Side-chain swaps in a minibinder against a Haemophilus RelE/ParE toxin

The target was a type II toxin-antitoxin system RelE/ParE family toxin from Haemophilus.

Target sequence: MTYKLTFSPKAKKEWDKLGDTIKNQFKKKLLERLENPHVPADRLSGFSGVFYKIKLRSVGYRLVYEVIEDKVIVYVLAVGKRERAEVYTAARDRLN

Starting binder sequence: SMRAVAEVILDGMDAYFEEELPDLLPRYRRIARRKRRRLARATTDEEILDVLDDAFDDIEFNLGLPDFADDFARALAERAQ

Predicted complex (target, then binder):
Amino acid sequence: MTYKLTFSPKAKKEWDKLGDTIKNQFKKKLLERLENPHVPADRLSGFSGVFYKIKLRSVGYRLVYEVIEDKVIVYVLAVGKRERAEVYTAARDRLN
Amino acid sequence: SMRAVAEVILDGMDAYFEEELPDLLPRYRRIARRKRRRLARATTDEEILDVLDDAFDDIEFNLGLPDFADDFARALAERAQ
């Protein structure tokens, strides 16, 4: 069963800003996920919705999607570099 | 050490939900318990960072708090004294 790929408006803007090399890496992984989107090792834990991550570890990018089972959709919610520098700065300052 | 940083962040998250978002505290605590178990097993800085990134993503997407990282960073900085 092949799922339909859809982007939220925010995720589409983030996707359009990606370079072609990054897009192509995500496209390869997304093609695999559209055939089987439930990948337990990549599931975001929680109790609201069914979410998974795709990580491009060598470049520090991630993509988050929700599986909307009744519509057979992989719904991309976010894509980009993981950037939480302010949190790590605040935590390091507290240790000093 | 990155482990010390992670403990500050997780302790700060506990306080943040206790003080600012008590209605979400039971759901947050289930996320936090899973992350602390993963943190206890982590042996590299990369694994520790993955635990923290996953915690932020779980809070944002499973608790419906898309601005959590920014709001939490501000709260953590203000409480650092």

All structures and outcomes here came from comparing computed models, and none was measured.

The first candidate carried D57Y, in binder helix 3. The likely effect was much weaker predicted binding, so the starting design remained the incumbent. D57 had rested against target L44 and K53 and formed salt bridges with target K53 and R84. With tyrosine there, the binder could not be placed reliably. Losing a negative charge and adding a bulky ring among basic side chains may both have hurt.

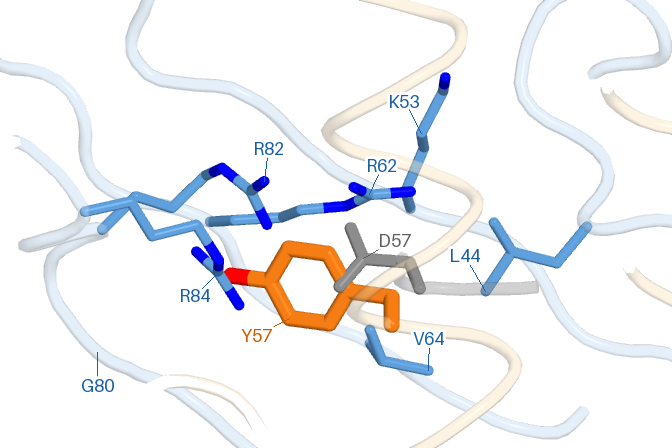
D57Y near target L44, K53, R62, R82 and R84, with the old side chain gray, the new one orange and target residues blue. These views use one predicted model apiece and draw its polar contacts as dashes; the text counts only contacts that most of the models share.

The next candidate combined N62G in helix 3 with A80S in a loop. After these swaps, the predicted affinity was higher, and this became the incumbent. N62 had lain against target S45 and G46, hydrogen bonding to the S45 backbone. G62 instead made backbone-to-backbone hydrogen bonds with target F47 and S48 and also bonded to the S48 side chain, perhaps because glycine let the chains approach more closely. Binder residue 80 only grazed target R94 in either form, although this candidate alone could not separate the swaps.

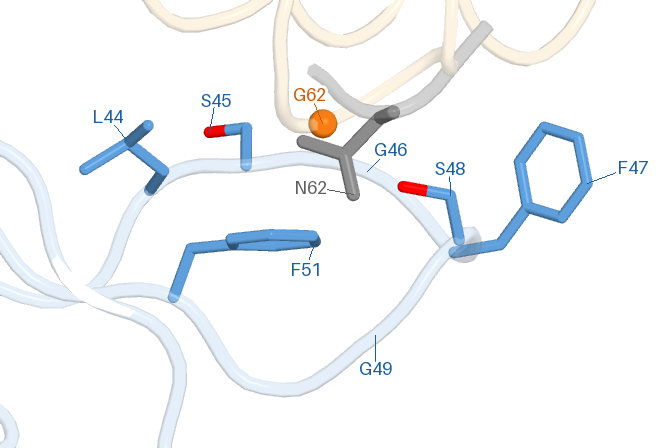
N62G beside target S45, G46, F47 and S48.

With A73M applied in helix 4, modelled binding was roughly maintained, and the incumbent stayed. Methionine touched target E86 and V87, as alanine had. Nearby, binder F56 shifted from target R84 to R82, and binder D57 lost its salt bridge to R84. The longer side chain seemed to rearrange contacts for no net gain.

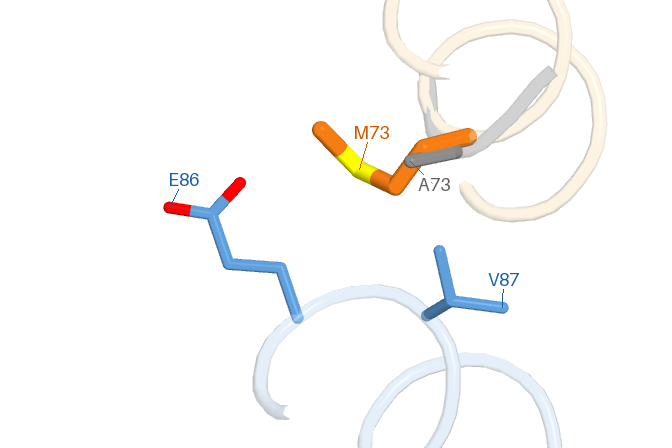
A73M beside target E86 and V87.

The expected effect of D58S, in helix 3, was neither stronger nor weaker binding, and the swap was not kept. D58 had hydrogen bonded to the backbone and side chain of target S45. Serine lay against target F47 instead, while binder I31 gained contact with target G46 and F47. These new contacts may have offset the lost bonds.

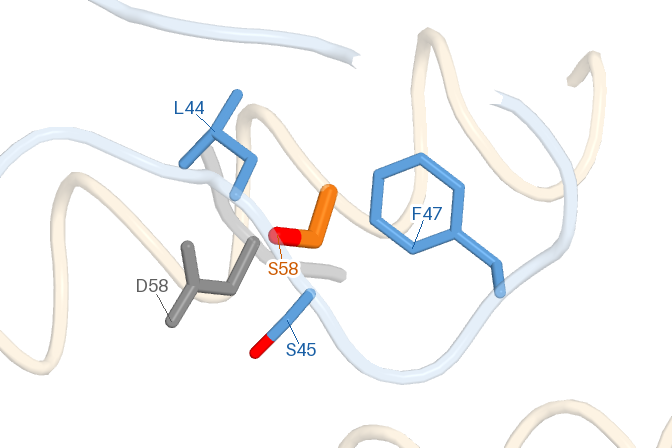
D58S with target L44, S45 and F47.

After G62N, which restored the original asparagine, the computed affinity was lower, so glycine stayed. The backbone bonds to target F47 and S48 gave way to the earlier bond to the target S45 backbone and contact with G46. Because binder S80 was still present, this candidate isolated the benefit of glycine. Main-chain pairing appeared to suit this target loop better than a side-chain bond.

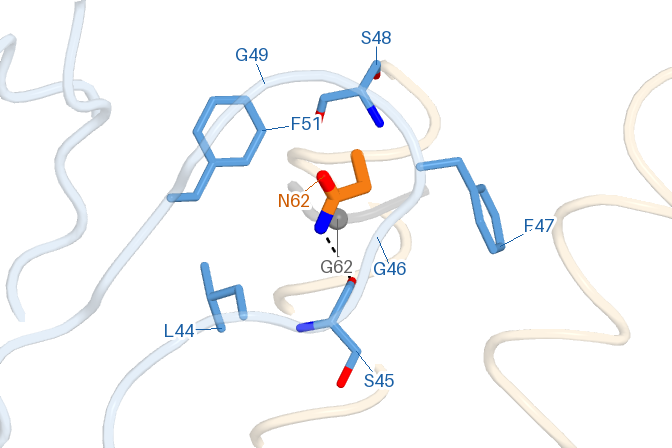
G62N beside target S45, G46, F47 and S48.

With D58W and A73L applied together, binding was predicted to be reduced, and both were dropped. Tryptophan still touched target S45 and bonded to its backbone, but lacked aspartate's bond to its side chain. Leucine met target E86 and V87, as alanine had. Elsewhere, binder D53 and D57 lost their salt bridges to target R84, and binder F56 left target V87. The added bulk may have shifted helix 3, but neither swap could be blamed alone.

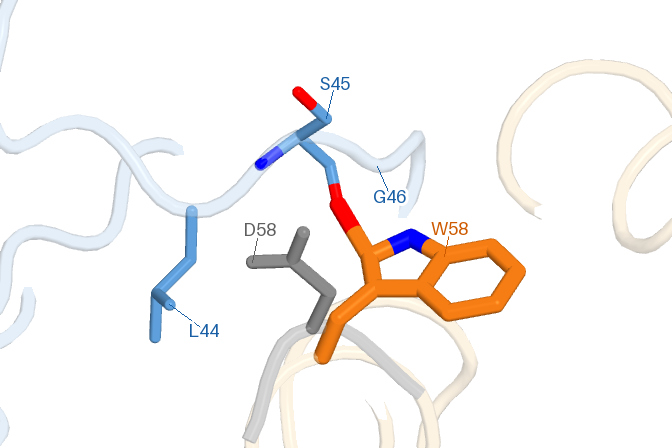
D58W with target L44, S45 and G46.

The likely effect of R79L, in helix 4, was little change in predicted binding, and the incumbent stood. Arginine had only brushed target R94, whereas leucine settled against it. Replacing a positive charge near an arginine might look useful, but this contact was probably too peripheral to matter much.

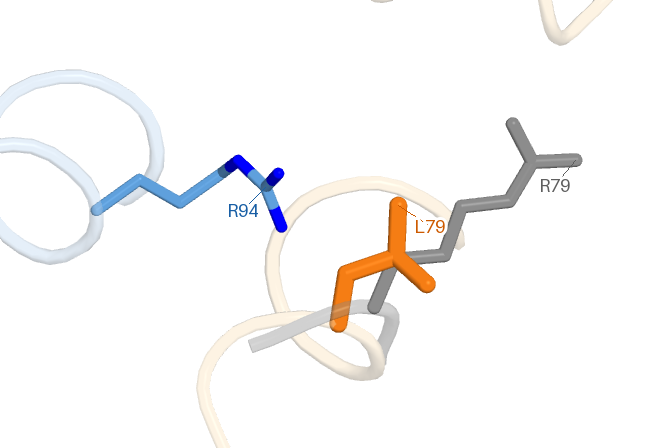
R79L beside target R94.

After L49E and F61E, both in helix 3, the modelled affinity was far lower, and the pair was discarded. L49 had leaned on target Y88, which the glutamate hardly reached. F61 had occupied a hydrophobic patch formed by target L44, F51, V64, L77 and A78. Of these, E61 retained only V64, while forming a salt bridge with target R82. Both swaps put charge where nonpolar contact had been, so either could have contributed.

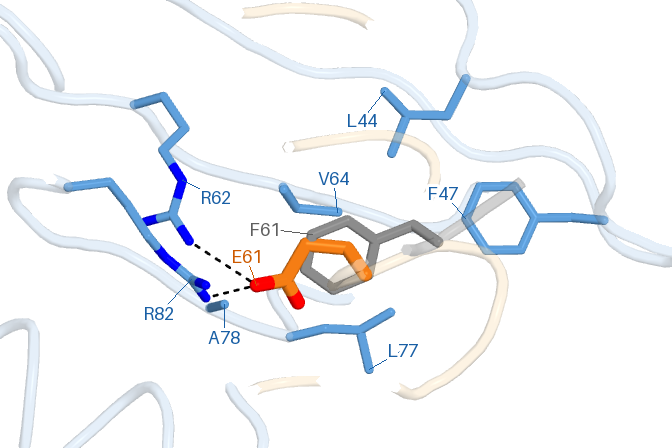
F61E among target L44, F47, V64, L77, A78 and R82.

With F61Q applied alone, computed binding was greatly reduced, and phenylalanine stayed. Glutamine made only glancing contact with target V64, L77 and A78, and lost target L44, F51 and the backbone bond to S48. Since glutamine is neutral, a charge was not needed for a large loss here. The patch seemed to require a large nonpolar side chain.

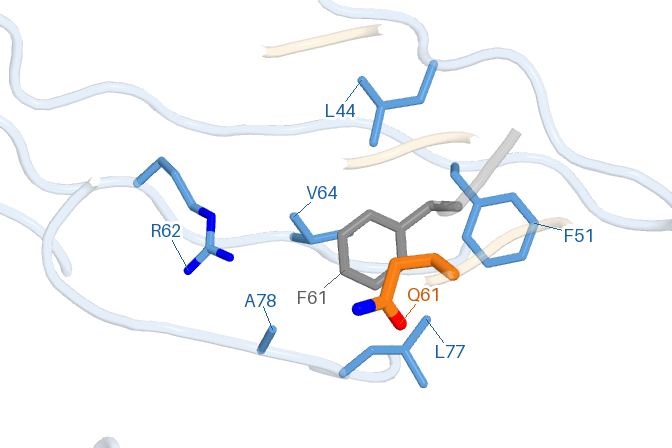
F61Q among target L44, F51, V64, L77 and A78.

The expected effect of G64S, in the loop after helix 3, was neither a gain nor a loss in binding, and it was not carried forward. Both residues only skimmed target S48, so the added hydroxyl apparently had little to engage.

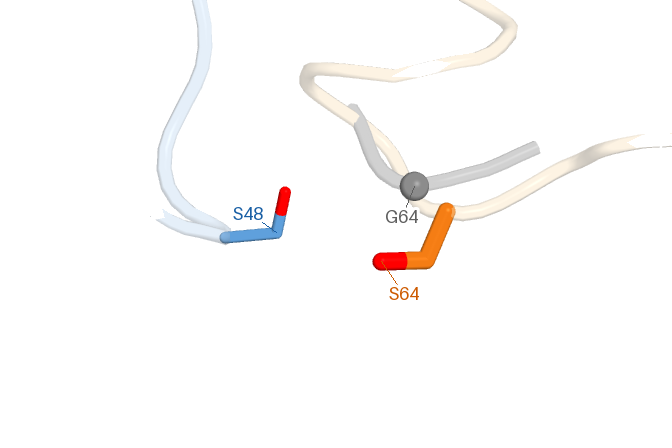
G64S near target S48.

After F61E on its own, the predicted affinity was far lower, leaving the incumbent in place. Glutamate gave up the hydrophobic patch, touched target F47 and formed a salt bridge with target R82. This swap was therefore enough for a large loss without L49E, and the new ion pair seemed a poor substitute for a buried ring.

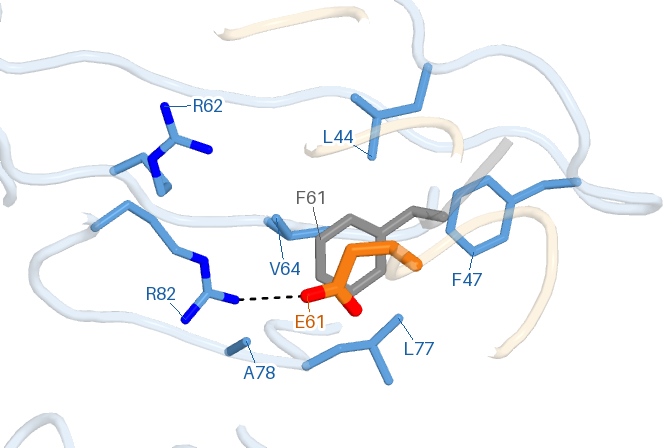
F61E with target L44, F47, V64, L77, A78 and R82.

With V8Y in helix 1 and L52I in helix 3, modelled binding was reduced, and neither was kept. V8 had fitted against target A91, R94 and L95, while tyrosine missed L95. Isoleucine preserved leucine's contact with target Y88. Binder V5 replaced A4 against target L95, and binder L76 lost target A91 and R94. The ring may have been too large for these closely fitted helices, though the swaps were not tested separately.

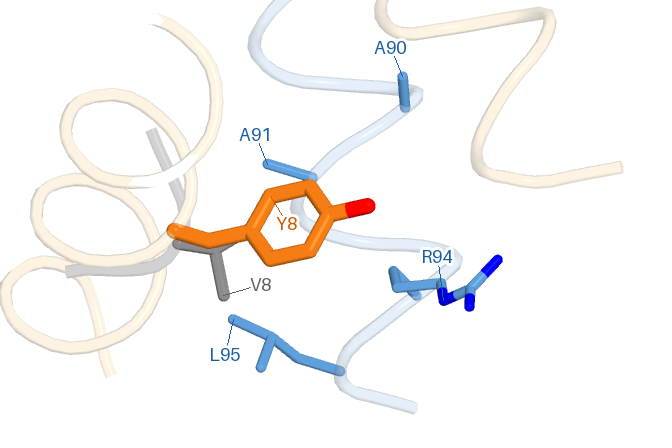
V8Y beside target A90, A91, R94 and L95.

The likely effect of A69Q, in helix 4, was stronger predicted binding, and the candidate became the incumbent. Alanine had scarcely reached target R82, R84 and V87. Glutamine hydrogen bonded to target R82 and the backbone of E83, suggesting that its length and amide group bridged a gap to this polar loop. The gain came even though binder D57 lost its salt bridge to target R84.

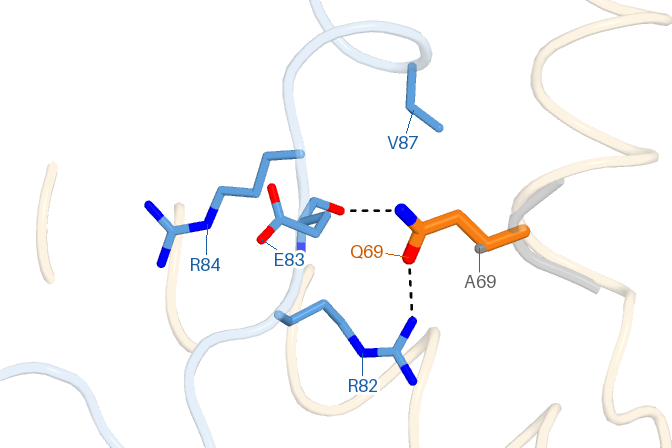
A69Q with target R82, E83, R84 and V87.

After Y28W, in helix 2, the computed affinity was higher, and the swap joined the incumbent. Neither residue had a consistent contact with the target. Elsewhere, binder L49 lost contact with target R84, and binder D58 with target L44. The contacts did not explain the improvement.

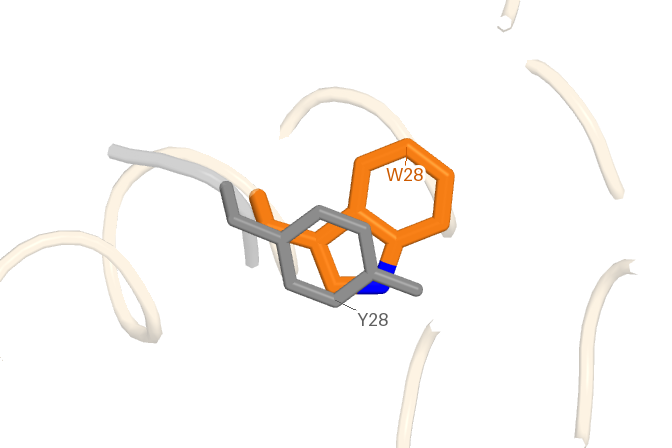
Y28W, with no target residue close enough to be drawn.

With D53E applied in helix 3, binding was predicted to be about maintained, and aspartate stayed. Both acids formed a salt bridge with target R84, although glutamate rested on R84 where aspartate had rested on target R82. With the charge preserved, the extra length seemed to be tolerated.

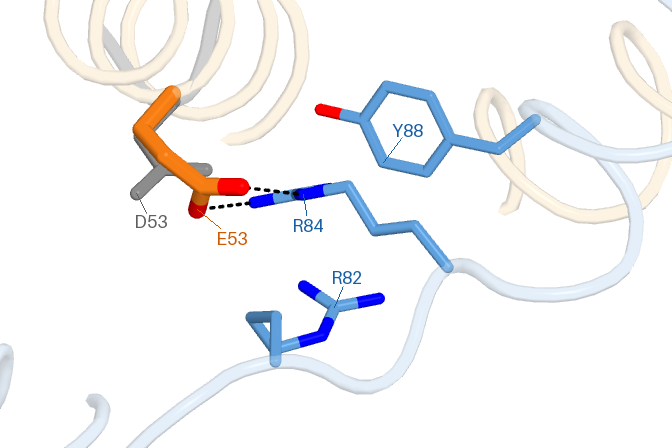
D53E near target R82, R84 and Y88.

The expected effect of F61L together with A75Y, in helix 4, was weaker binding, and the incumbent held. Leucine kept target V64 and A78 and added F47, but lost L44, F51 and L77. Neighbouring binder G62 also lost its backbone bond to target F47. Binder residue 75 remained at the fringe of target R94. Incomplete filling of the hydrophobic patch was a plausible cause, but a contribution from A75Y could not be excluded.

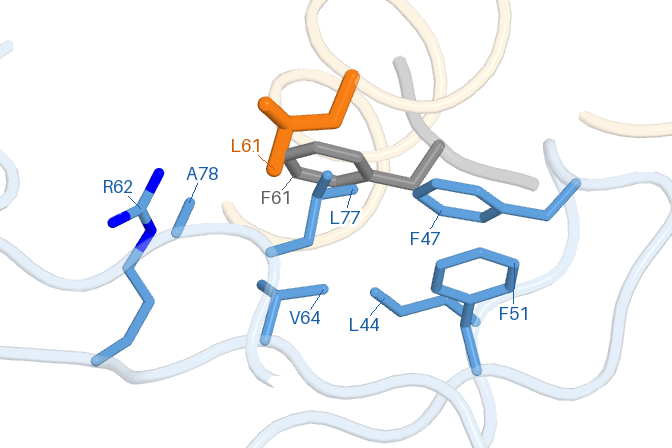
F61L among target L44, F47, F51, V64, L77 and A78.

After E60K in helix 3 and R79I in helix 4, the modelled affinity was lower, and both were rejected. E60 had formed a salt bridge with target R82, whereas lysine sat near the like charge of target K10. Isoleucine kept contact with target R94 without arginine's positive charge. Hydrogen bonds from binder D58 to target S45 and from the binder L76 backbone to target R94 also disappeared. Since R79L had been neutral earlier, the charge reversal was the likelier cause, though it was never isolated.

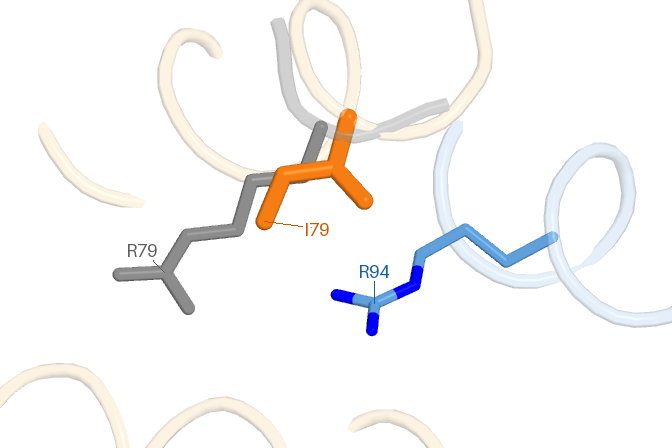
R79I beside target R94.

The best design overall carried Y28W, N62G, A69Q and A80S. It was predicted to bind far better than the starting design, with a confidently modelled interface.

Final binder sequence: SMRAVAEVILDGMDAYFEEELPDLLPRWRRIARRKRRRLARATTDEEILDVLDDAFDDIEFGLGLPDFQDDFARALAERSQ

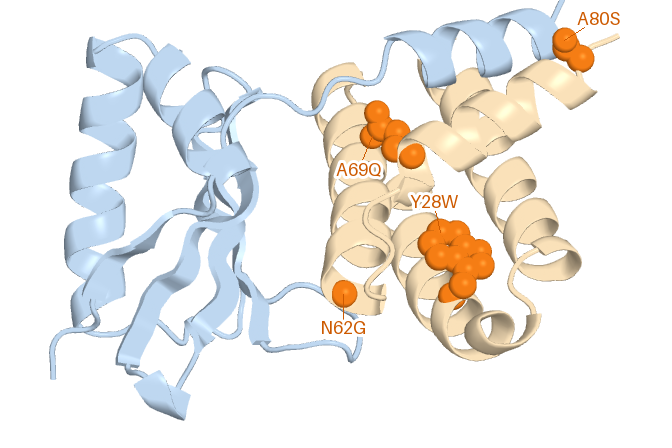
The whole final complex, with the target pale blue, the binder pale orange and the side chains that differ from the start as orange spheres.

Against this target, the predictions favored a binder anchored by helix 3, with phenylalanine at 61 in the patch of target L44, F51, V64, L77 and A78, and glycine at 62 pairing with the backbone of target F47 and S48. In the favored design, acids at binder 50, 53, 54, 57 and 60 faced target K53, K55, R57, R62, R82 and R84, although 50 and 54 were never varied. Aliphatic binder residues, including V8, I9, L49, L52 and L76, covered the target helix from V87 to L95. The predictions also favored glutamine at binder 69, reaching target R82 and E83, and tryptophan at binder 28 for reasons that stayed unclear.

The clearest things to avoid in the binder were a polar or charged residue at 61 and tyrosine in place of the acid at 57. Leucine at 61, lysine at 60 and large rings at 8 or 58 were disfavored only as members of pairs, so those cautions were less certain. Single swaps at binder 53, 58, 64, 73 and 79 made little difference to predicted binding.